# Substitutions in a minibinder against a PAC2 family protein

The target is a proteasome assembly chaperone (PAC2) family protein from a Chloroflexota bacterium.

Target sequence: MSALTFHDRPELRDPVMVLAFLGWNDAAESASGVIRYLRRKARTERLAEIDPDEFFVFTEDRPHVRLRDSRTREIRWPLTDFTPARFEGAERDFILGLGTEPHLRWKAFSAHVAEVALELGVSEIITVGGLLADTPHTRPVPVSGSAHPLERMQELGFEPSSYQGPTGIVGAIGDMCREQDIAHVGLWASVPHYVSGGQNPRATQALLTQLNEIYALGLDLSDLEGRARRYDAQVAEALKDNSEMREYVQKLEASAEPSDEGAGAAAEATPERLSSTDALKEIDRMLRGDEEETA

Starting binder sequence: MEEFKRLGAEYIDILIEQSDPEMQKSLRRLKRAVEKTKSYVWLYRAFYALYRIAMSDPALSKAIKKSMKEIQKEMFKSN

Predicted starting complex, target first:
Amino acid sequence: MSALTFHDRPELRDPVMVLAFLGWNDAAESASGVIRYLRRKARTERLAEIDPDEFFVFTEDRPHVRLRDSRTREIRWPLTDFTPARFEGAERDFILGLGTEPHLRWKAFSAHVAEVALELGVSEIITVGGLLADTPHTRPVPVSGSAHPLERMQELGFEPSSYQGPTGIVGAIGDMCREQDIAHVGLWASVPHYVSGGQNPRATQALLTQLNEIYALGLDLSDLEGRARRYDAQVAEALKDNSEMREYVQKLEASAEPSDEGAGAAAEATPERLSSTDALKEIDRMLRGDEEETA
Amino acid sequence: MEEFKRLGAEYIDILIEQSDPEMQKSLRRLKRAVEKTKSYVWLYRAFYALYRIAMSDPALSKAIKKSMKEIQKEMFKSN
Repeated sequence: MSALTFHDRPELRDPVMVLAFLGWNDAAESASGVIRYLRRKARTERLAEIDPDEFFVFTEDRPHVRLRDSRTREIRWPLTDFTPARFEGAERDFILGLGTEPHLRWKAFSAHVAEVALELGVSEIITVGGLLADTPHTRPVPVSGSAHPLERMQELGFEPSSYQGPTGIVGAIGDMCREQDIAHVGLWASVPHYVSGGQNPRATQALLTQLNEIYALGLDLSDLEGRARRYDAQVAEALKDNSEMREYVQKLEASAEPSDEGAGAAAEATPERLSSTDALKEIDRMLRGDEEETA
Repeated sequence: MEEFKRLGAEYIDILIEQSDPEMQKSLRRLKRAVEKTKSYVWLYRAFYALYRIAMSDPALSKAIKKSMKEIQKEMFKSN
């Protein structure tokens, strides 16, 4: 029995699939926040899901039992689901996918994503993610991207990534897209690492702004701007009596000036890290900065 | 503070076992600094560095990230 179940196969206009995954690729829920926002704007029923049973080690992400009513218990399994979406003014339709990063069988999992895309006529898959980064919260959230094929990358103005190291389910999906000649766009928000414990609506806003531009969604993001301004105020309030944090933020701001290639987020939007050389440099910077700090 | 220092030292010891000699040398230096720090901000930055180094070890990186969240709570207490 396939883990993939379809409930509907609606007729869609030149659809694009937008994906996010909770977990490693989702700093401060910035990317999952994108899908939740879009779903609030285009409330529809689930058209498909991928059953989690063969893809998760449930003792690593333990499901919770919840009471649905006074007599009914329900386990909340970490499925991946897909909903159709249409936005006023947009000339194409969308499929919004959200799940939790699986632990196992990423190739088989990615094949199910490909099957949804192919069955519904998807011409492009875009994945959105968030990474912890050495970027100050006082500057716009950087968004970096990747794309396949090369022509798409050039059209969007993205630079090739030189990242080598661990990858997540978003990387596996990108690899599947390349193997099956499905166009892929990847967007990554650089999330300030010291304010990542809760949701970061500025990072979600930055990703949505890019989606609006790339796909002409026509979304008015003013409601998210309100949340983002409240978030800014909360961060400012949390830091106002912490001179050491303010000094650290100033150092990040100084590092974020100027040179494109030397700017904080080293190699573009991939999870930043870490060659042995980069790790050693980071440690040296910390030990040297501690010696120089007097206040 | 002392519990976080103890955890940091444990994470560093695990990473040392996984590292080449050049990284081991730097990690030992970092371990000594972690044990002496009086700053939650500095300690948080150290844990963030460890998290980035530990990304190839999913269990360790998850534990470090959880500790980072707890240290963040201490960093932002208004007392």

Every structure and binding outcome here is predicted by computation, and none is measured.

## 1. R29→Y + W42→S

In the binder's helix 2, R29 forms a salt bridge with target D284 and lies against L287. Binder W42, in helix 3, rests on target M286 and D290.

The pair is computed to be neutral, so the starting sequence remains the working design. Y29 keeps the contact with target L287, and S42 hydrogen bonds to target E244. New interactions may offset the lost ones, but the two substitutions cannot be judged separately.

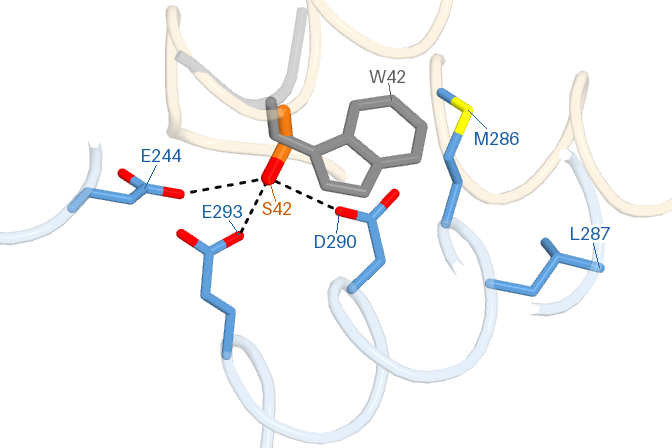
W42→S near target E244, M286 and D290, with the old side chain gray, the new one orange and target residues blue. Here and below, any dashes link polar atoms that lie close in one sampled model; the text goes by what most predictions agree on, which may be fewer bonds.

## 2. R29→P

Binder R29, the partner of target D284 and L287, now changes alone to proline.

Predicted binding is about the same, and the substitution is not kept. P29 still touches target L287, but the salt bridge goes, along with some other helix 2 packing. Binder R45 gains a salt bridge to target E282, which may compensate. The charge at position 29 appears dispensable.

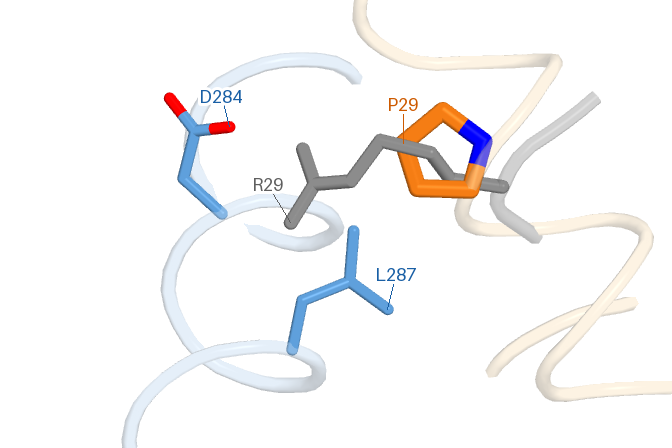
R29→P beside target D284 and L287.

## 3. M55→F

Binder M55, in helix 3, lies against target W24 and R273. Phenylalanine replaces its flexible chain with a rigid ring.

This variant is a poorer predicted binder and is set aside. F55 contacts target P166 and L274 instead, which suggests that the ring fits poorly in the space methionine occupies.

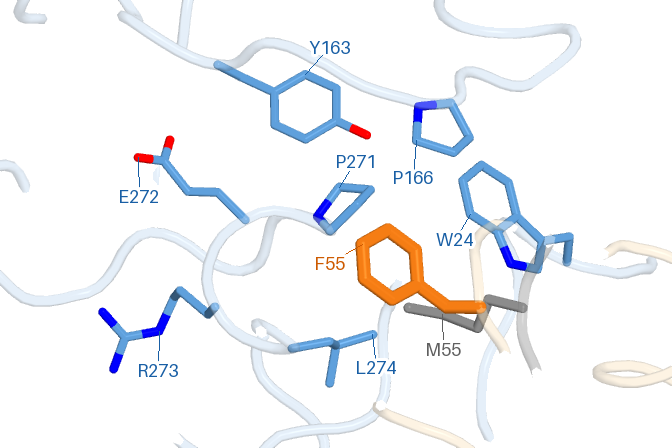
M55→F among target W24, P166, R273 and L274.

## 4. V41→S

Early in helix 3, binder V41 nestles against target E244 and M245. Serine is smaller and polar.

The substitution is computed to be unfavorable, so valine stays. S41 reaches the same residues and adds a hydrogen bond to target N242. That bond probably fails to repay the loss of nonpolar surface and the cost of taking a hydroxyl out of water.

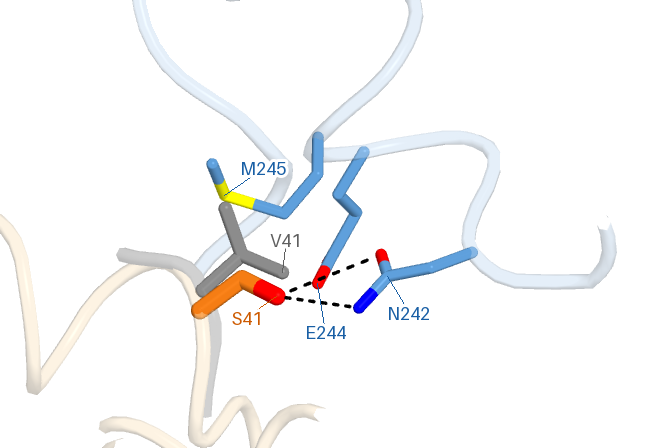
V41→S with target N242, E244 and M245.

## 5. S26→A + Y48→W

Binder S26, in helix 2, touches target I283. Binder Y48, in helix 3, sits against target L132 and H193 and hydrogen bonds to the backbone of L132 and A133.

The variant is a better predicted binder and becomes the working design. A26 stays on target I283, while W48 spreads across target L132, A133, D134 and H193 and hydrogen bonds to D134. Binder R52 also gains a bond from its backbone to that of target L274. The larger ring may fill its site more fully, and alanine suits a helix facing a nonpolar residue, but neither can be given sole credit.

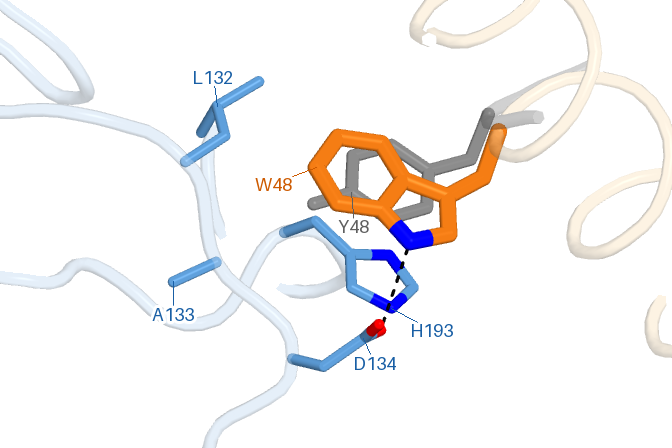
Y48→W against target L132, A133, D134 and H193.

## 6. Q72→M

In the current working design, binder Q72 in helix 4 only grazes the target loop from H193 to G197. Methionine has a similar length but no amide.

The change is computed to be strongly unfavorable and is dropped. M72 merely brushes target H193. Elsewhere, binder S39 loses its hydrogen bond to target E244, and binder Y44 loses its bond to the target H193 backbone while gaining packing on M245 and Y248. The contacts at position 72 explain little, so a wider shift of the interface may be responsible.

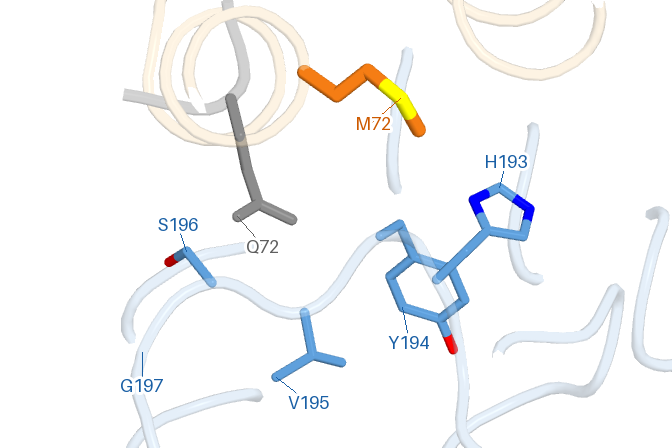
Q72→M beside target residues H193 to G197.

## 7. A49→L

Binder A49, in helix 3, scarcely reaches target L274 and E282. Leucine extends a larger nonpolar side chain from the same spot.

This substitution is computed to be favorable and joins A26 and W48 in the working design. L49 settles against target E282 and I283, probably filling space that alanine leaves empty. The gain comes even though binder I53 loses contact with target I283 and binder W42 loses a hydrogen bond to the target M286 backbone.

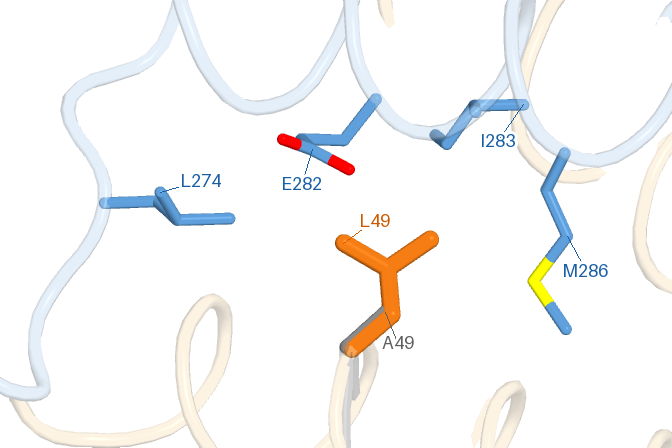
A49→L with target L274, E282, I283 and M286.

## 8. S56→G

In the loop after helix 3, binder S56 has only glancing contact with target P166 and R273. Glycine removes its side chain.

The result is neither a better nor a poorer predicted binder, and serine stays. G56 remains at the fringe of target P166, so there seems to be little interaction here to lose.

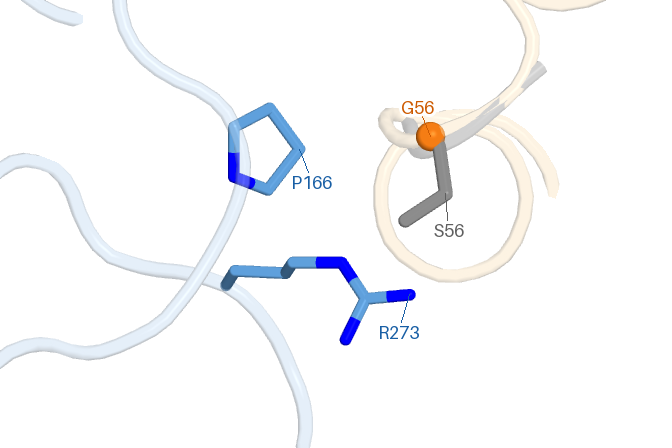
S56→G near target P166 and R273.

## 9. W48→M

Binder W48 covers target L132, A133, D134 and H193, with a hydrogen bond to D134. Methionine keeps the position hydrophobic but has no ring.

The variant is a far poorer predicted binder and is discarded. It cannot be placed reliably on the target, so its contacts are unknown. Tyrosine and tryptophan both offer a flat surface and a hydrogen bond donor, and the site plausibly depends on one or both features.

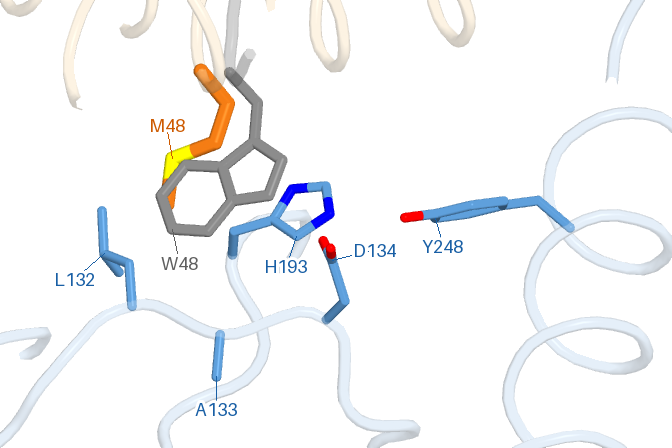
W48→M with target L132, A133, D134 and H193.

## 10. R45→P

Binder R45, within helix 3, leans on target Y248 and sits near the similarly charged target K251. Proline removes that charge.

The computed effect is strongly unfavorable, so arginine is retained. P45 touches target Y248 and M286, while neighboring binder Y44 loses a hydrogen bond to target H193. Proline lacks the backbone NH that a helix relies on, and it probably distorts the segment carrying binder Y44 and W48.

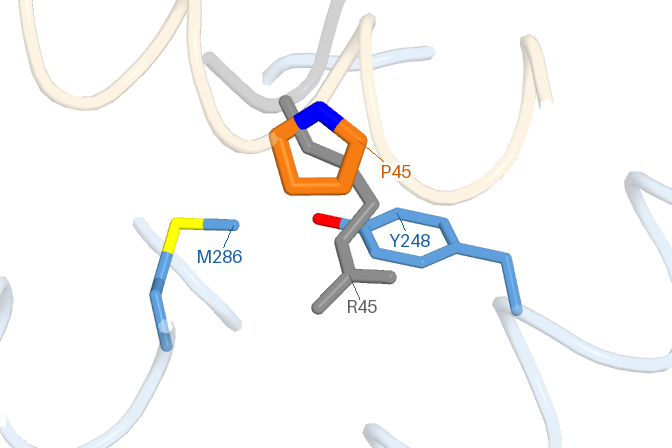
R45→P next to target Y248 and M286.

## 11. L27→M

Methionine replaces binder L27, a helix 2 residue that only skims target I283.

Predicted binding hardly moves, and the working design keeps leucine. M27 finds no consistent partner on the target, which suggests that this position adds little directly to the interface.

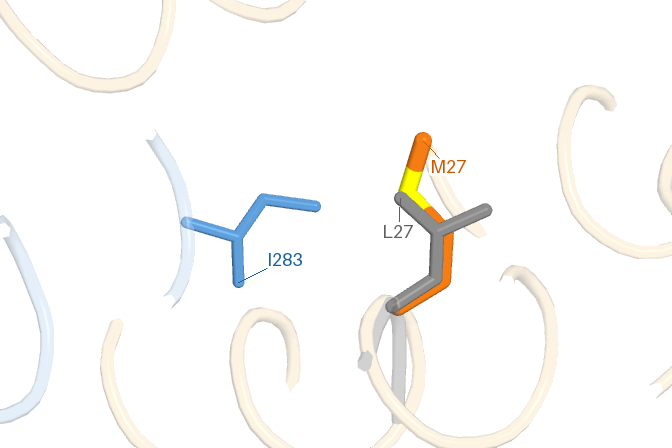
L27→M near target I283.

## 12. W42→K + Q72→M

Binder W42 lies on target M286 and D290. In this working design, binder Q72 hydrogen bonds to the backbone of target Y194.

Together the substitutions make a much poorer predicted binder, and neither is kept. The prediction offers no dependable bound arrangement to inspect. Q72→M is strongly unfavorable alone in variant 6 and could account for this result, so the effect of lysine at position 42 remains unknown.

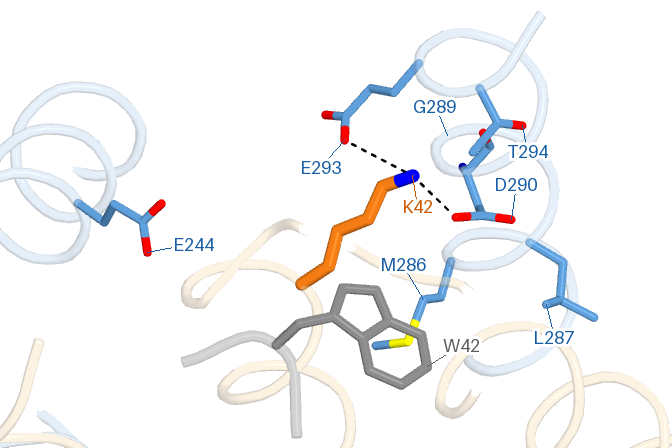
W42→K among target E244, M286, L287 and D290.

## 13. M55→L + S56→G

Binder M55 contacts target W24, E272 and R273, while binder S56 sits at the edge of target P166 and R273.

The combination is computed to be neutral and is not carried forward. L55 keeps target E272 and R273 but gives up W24, and G56 remains peripheral. Leucine may be tolerated because, unlike phenylalanine, it preserves much of methionine's packing.

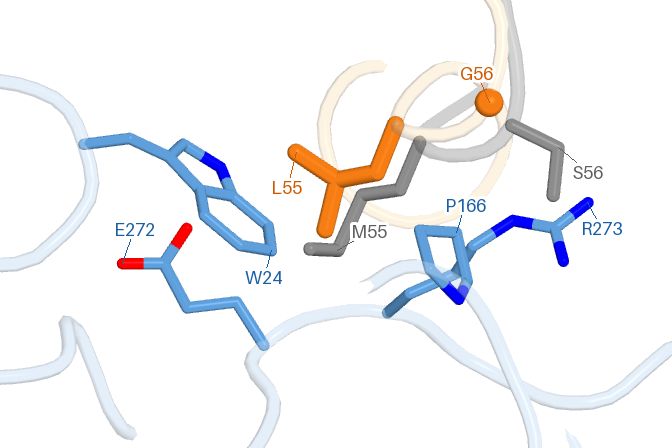
M55→L + S56→G with target W24, P166, E272 and R273.

## 14. R45→K

Lysine takes the place of binder R45, which rests on target Y248 close to target K251.

This variant is a comparable predicted binder, leaving the working design unchanged. K45 lies along target Y248 and M286. Proline touches those same residues and fares far worse, which supports the idea that its penalty comes from the backbone.

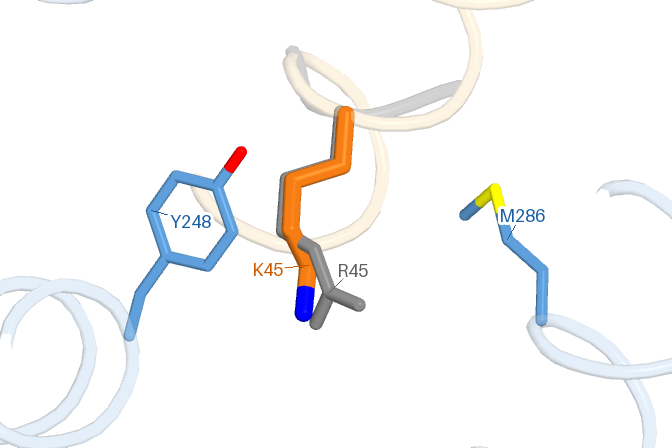
R45→K beside target Y248 and M286.

## 15. R52→K

Binder R52, in helix 3, forms a salt bridge with target D134 and contacts target E272 and L274. Lysine carries the same charge on a slightly shorter chain.

The swap is computed to be neutral, and arginine stays. K52 pairs with both target D134 and E282 and keeps L274, but loses E272. Either basic residue seems to suit these acidic neighbors, and the added salt bridge brings no clear predicted gain.

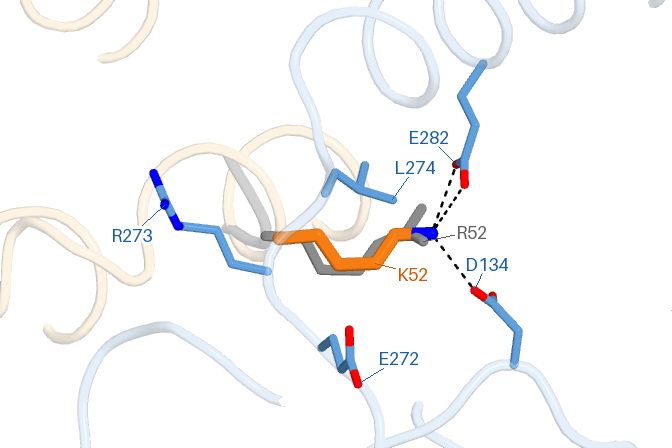
R52→K among target D134, E272, L274 and E282.

## 16. Q72→I

Binder Q72, hydrogen bonded to the target Y194 backbone, becomes a branched, nonpolar isoleucine.

Predicted binding holds about level, so glutamine is retained. I72 packs against target Y194, and binder Y44 picks up a bond to that residue's backbone, although binder M75 loses its contacts with target N242 and M245. These changes may balance. Loss of the amide alone is therefore unlikely to explain the methionine result, though variant 6 also differs in lacking L49.

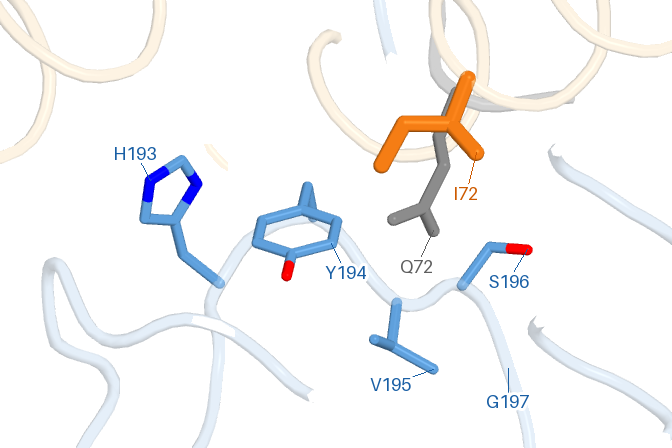
Q72→I alongside target residues H193 to G197.

## 17. F76→I

Binder F76, in helix 4, rests on target A238 and L239. Isoleucine is also hydrophobic but has a shorter reach.

The substitution is computed to be neither favorable nor unfavorable and is not adopted. I76 makes only faint contact with target A238, suggesting that the ring's packing contributes little to predicted binding.

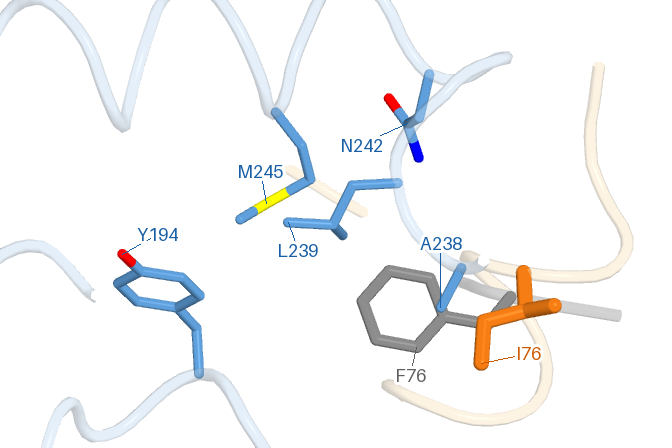
F76→I near target Y194, A238, L239 and M245.

## The resulting design

The best design overall is variant 7, which carries S26→A + Y48→W + A49→L. It is a far better predicted binder than the starting design, and its interface is predicted with confidence.

Final binder sequence: MEEFKRLGAEYIDILIEQSDPEMQKALRRLKRAVEKTKSYVWLYRAFWLLYRIAMSDPALSKAIKKSMKEIQKEMFKSN

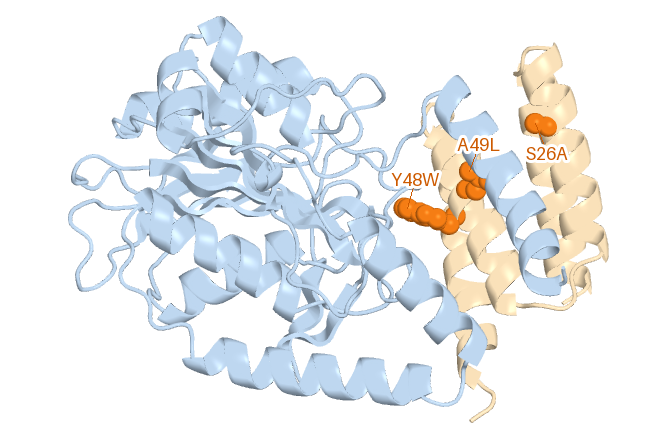
The whole final complex, with the target pale blue, the binder pale orange and the side chains changed by S26→A + Y48→W + A49→L as orange spheres.

## What this target wants from a binder

The predictions favor an interface built around an intact binder helix 3. Position 48 does best with a large aromatic residue that can donate a hydrogen bond, facing target L132 to D134 and H193. Position 49 prefers leucine to alanine against target E282 and I283, and position 41 prefers nonpolar valine to serine beside target M245. Position 55 suits methionine or leucine near target R273. Arginine and lysine serve about equally at 45 and at 52, where the charge pairs with target D134.

Alanine at binder position 26 accompanies a predicted gain, but its own share is unknown. Binder Y44 engages target H193 and Y194 and is never varied. Positions 27, 29, 56 and 76 tolerate the substitutions tried, and position 72 accepts glutamine or isoleucine.

The predictions argue against serine at binder position 41, proline at 45, phenylalanine at 55, and methionine at 48 or 72. Overall, they favor well-fitted packing along helix 3 more consistently than an added hydrogen bond or salt bridge.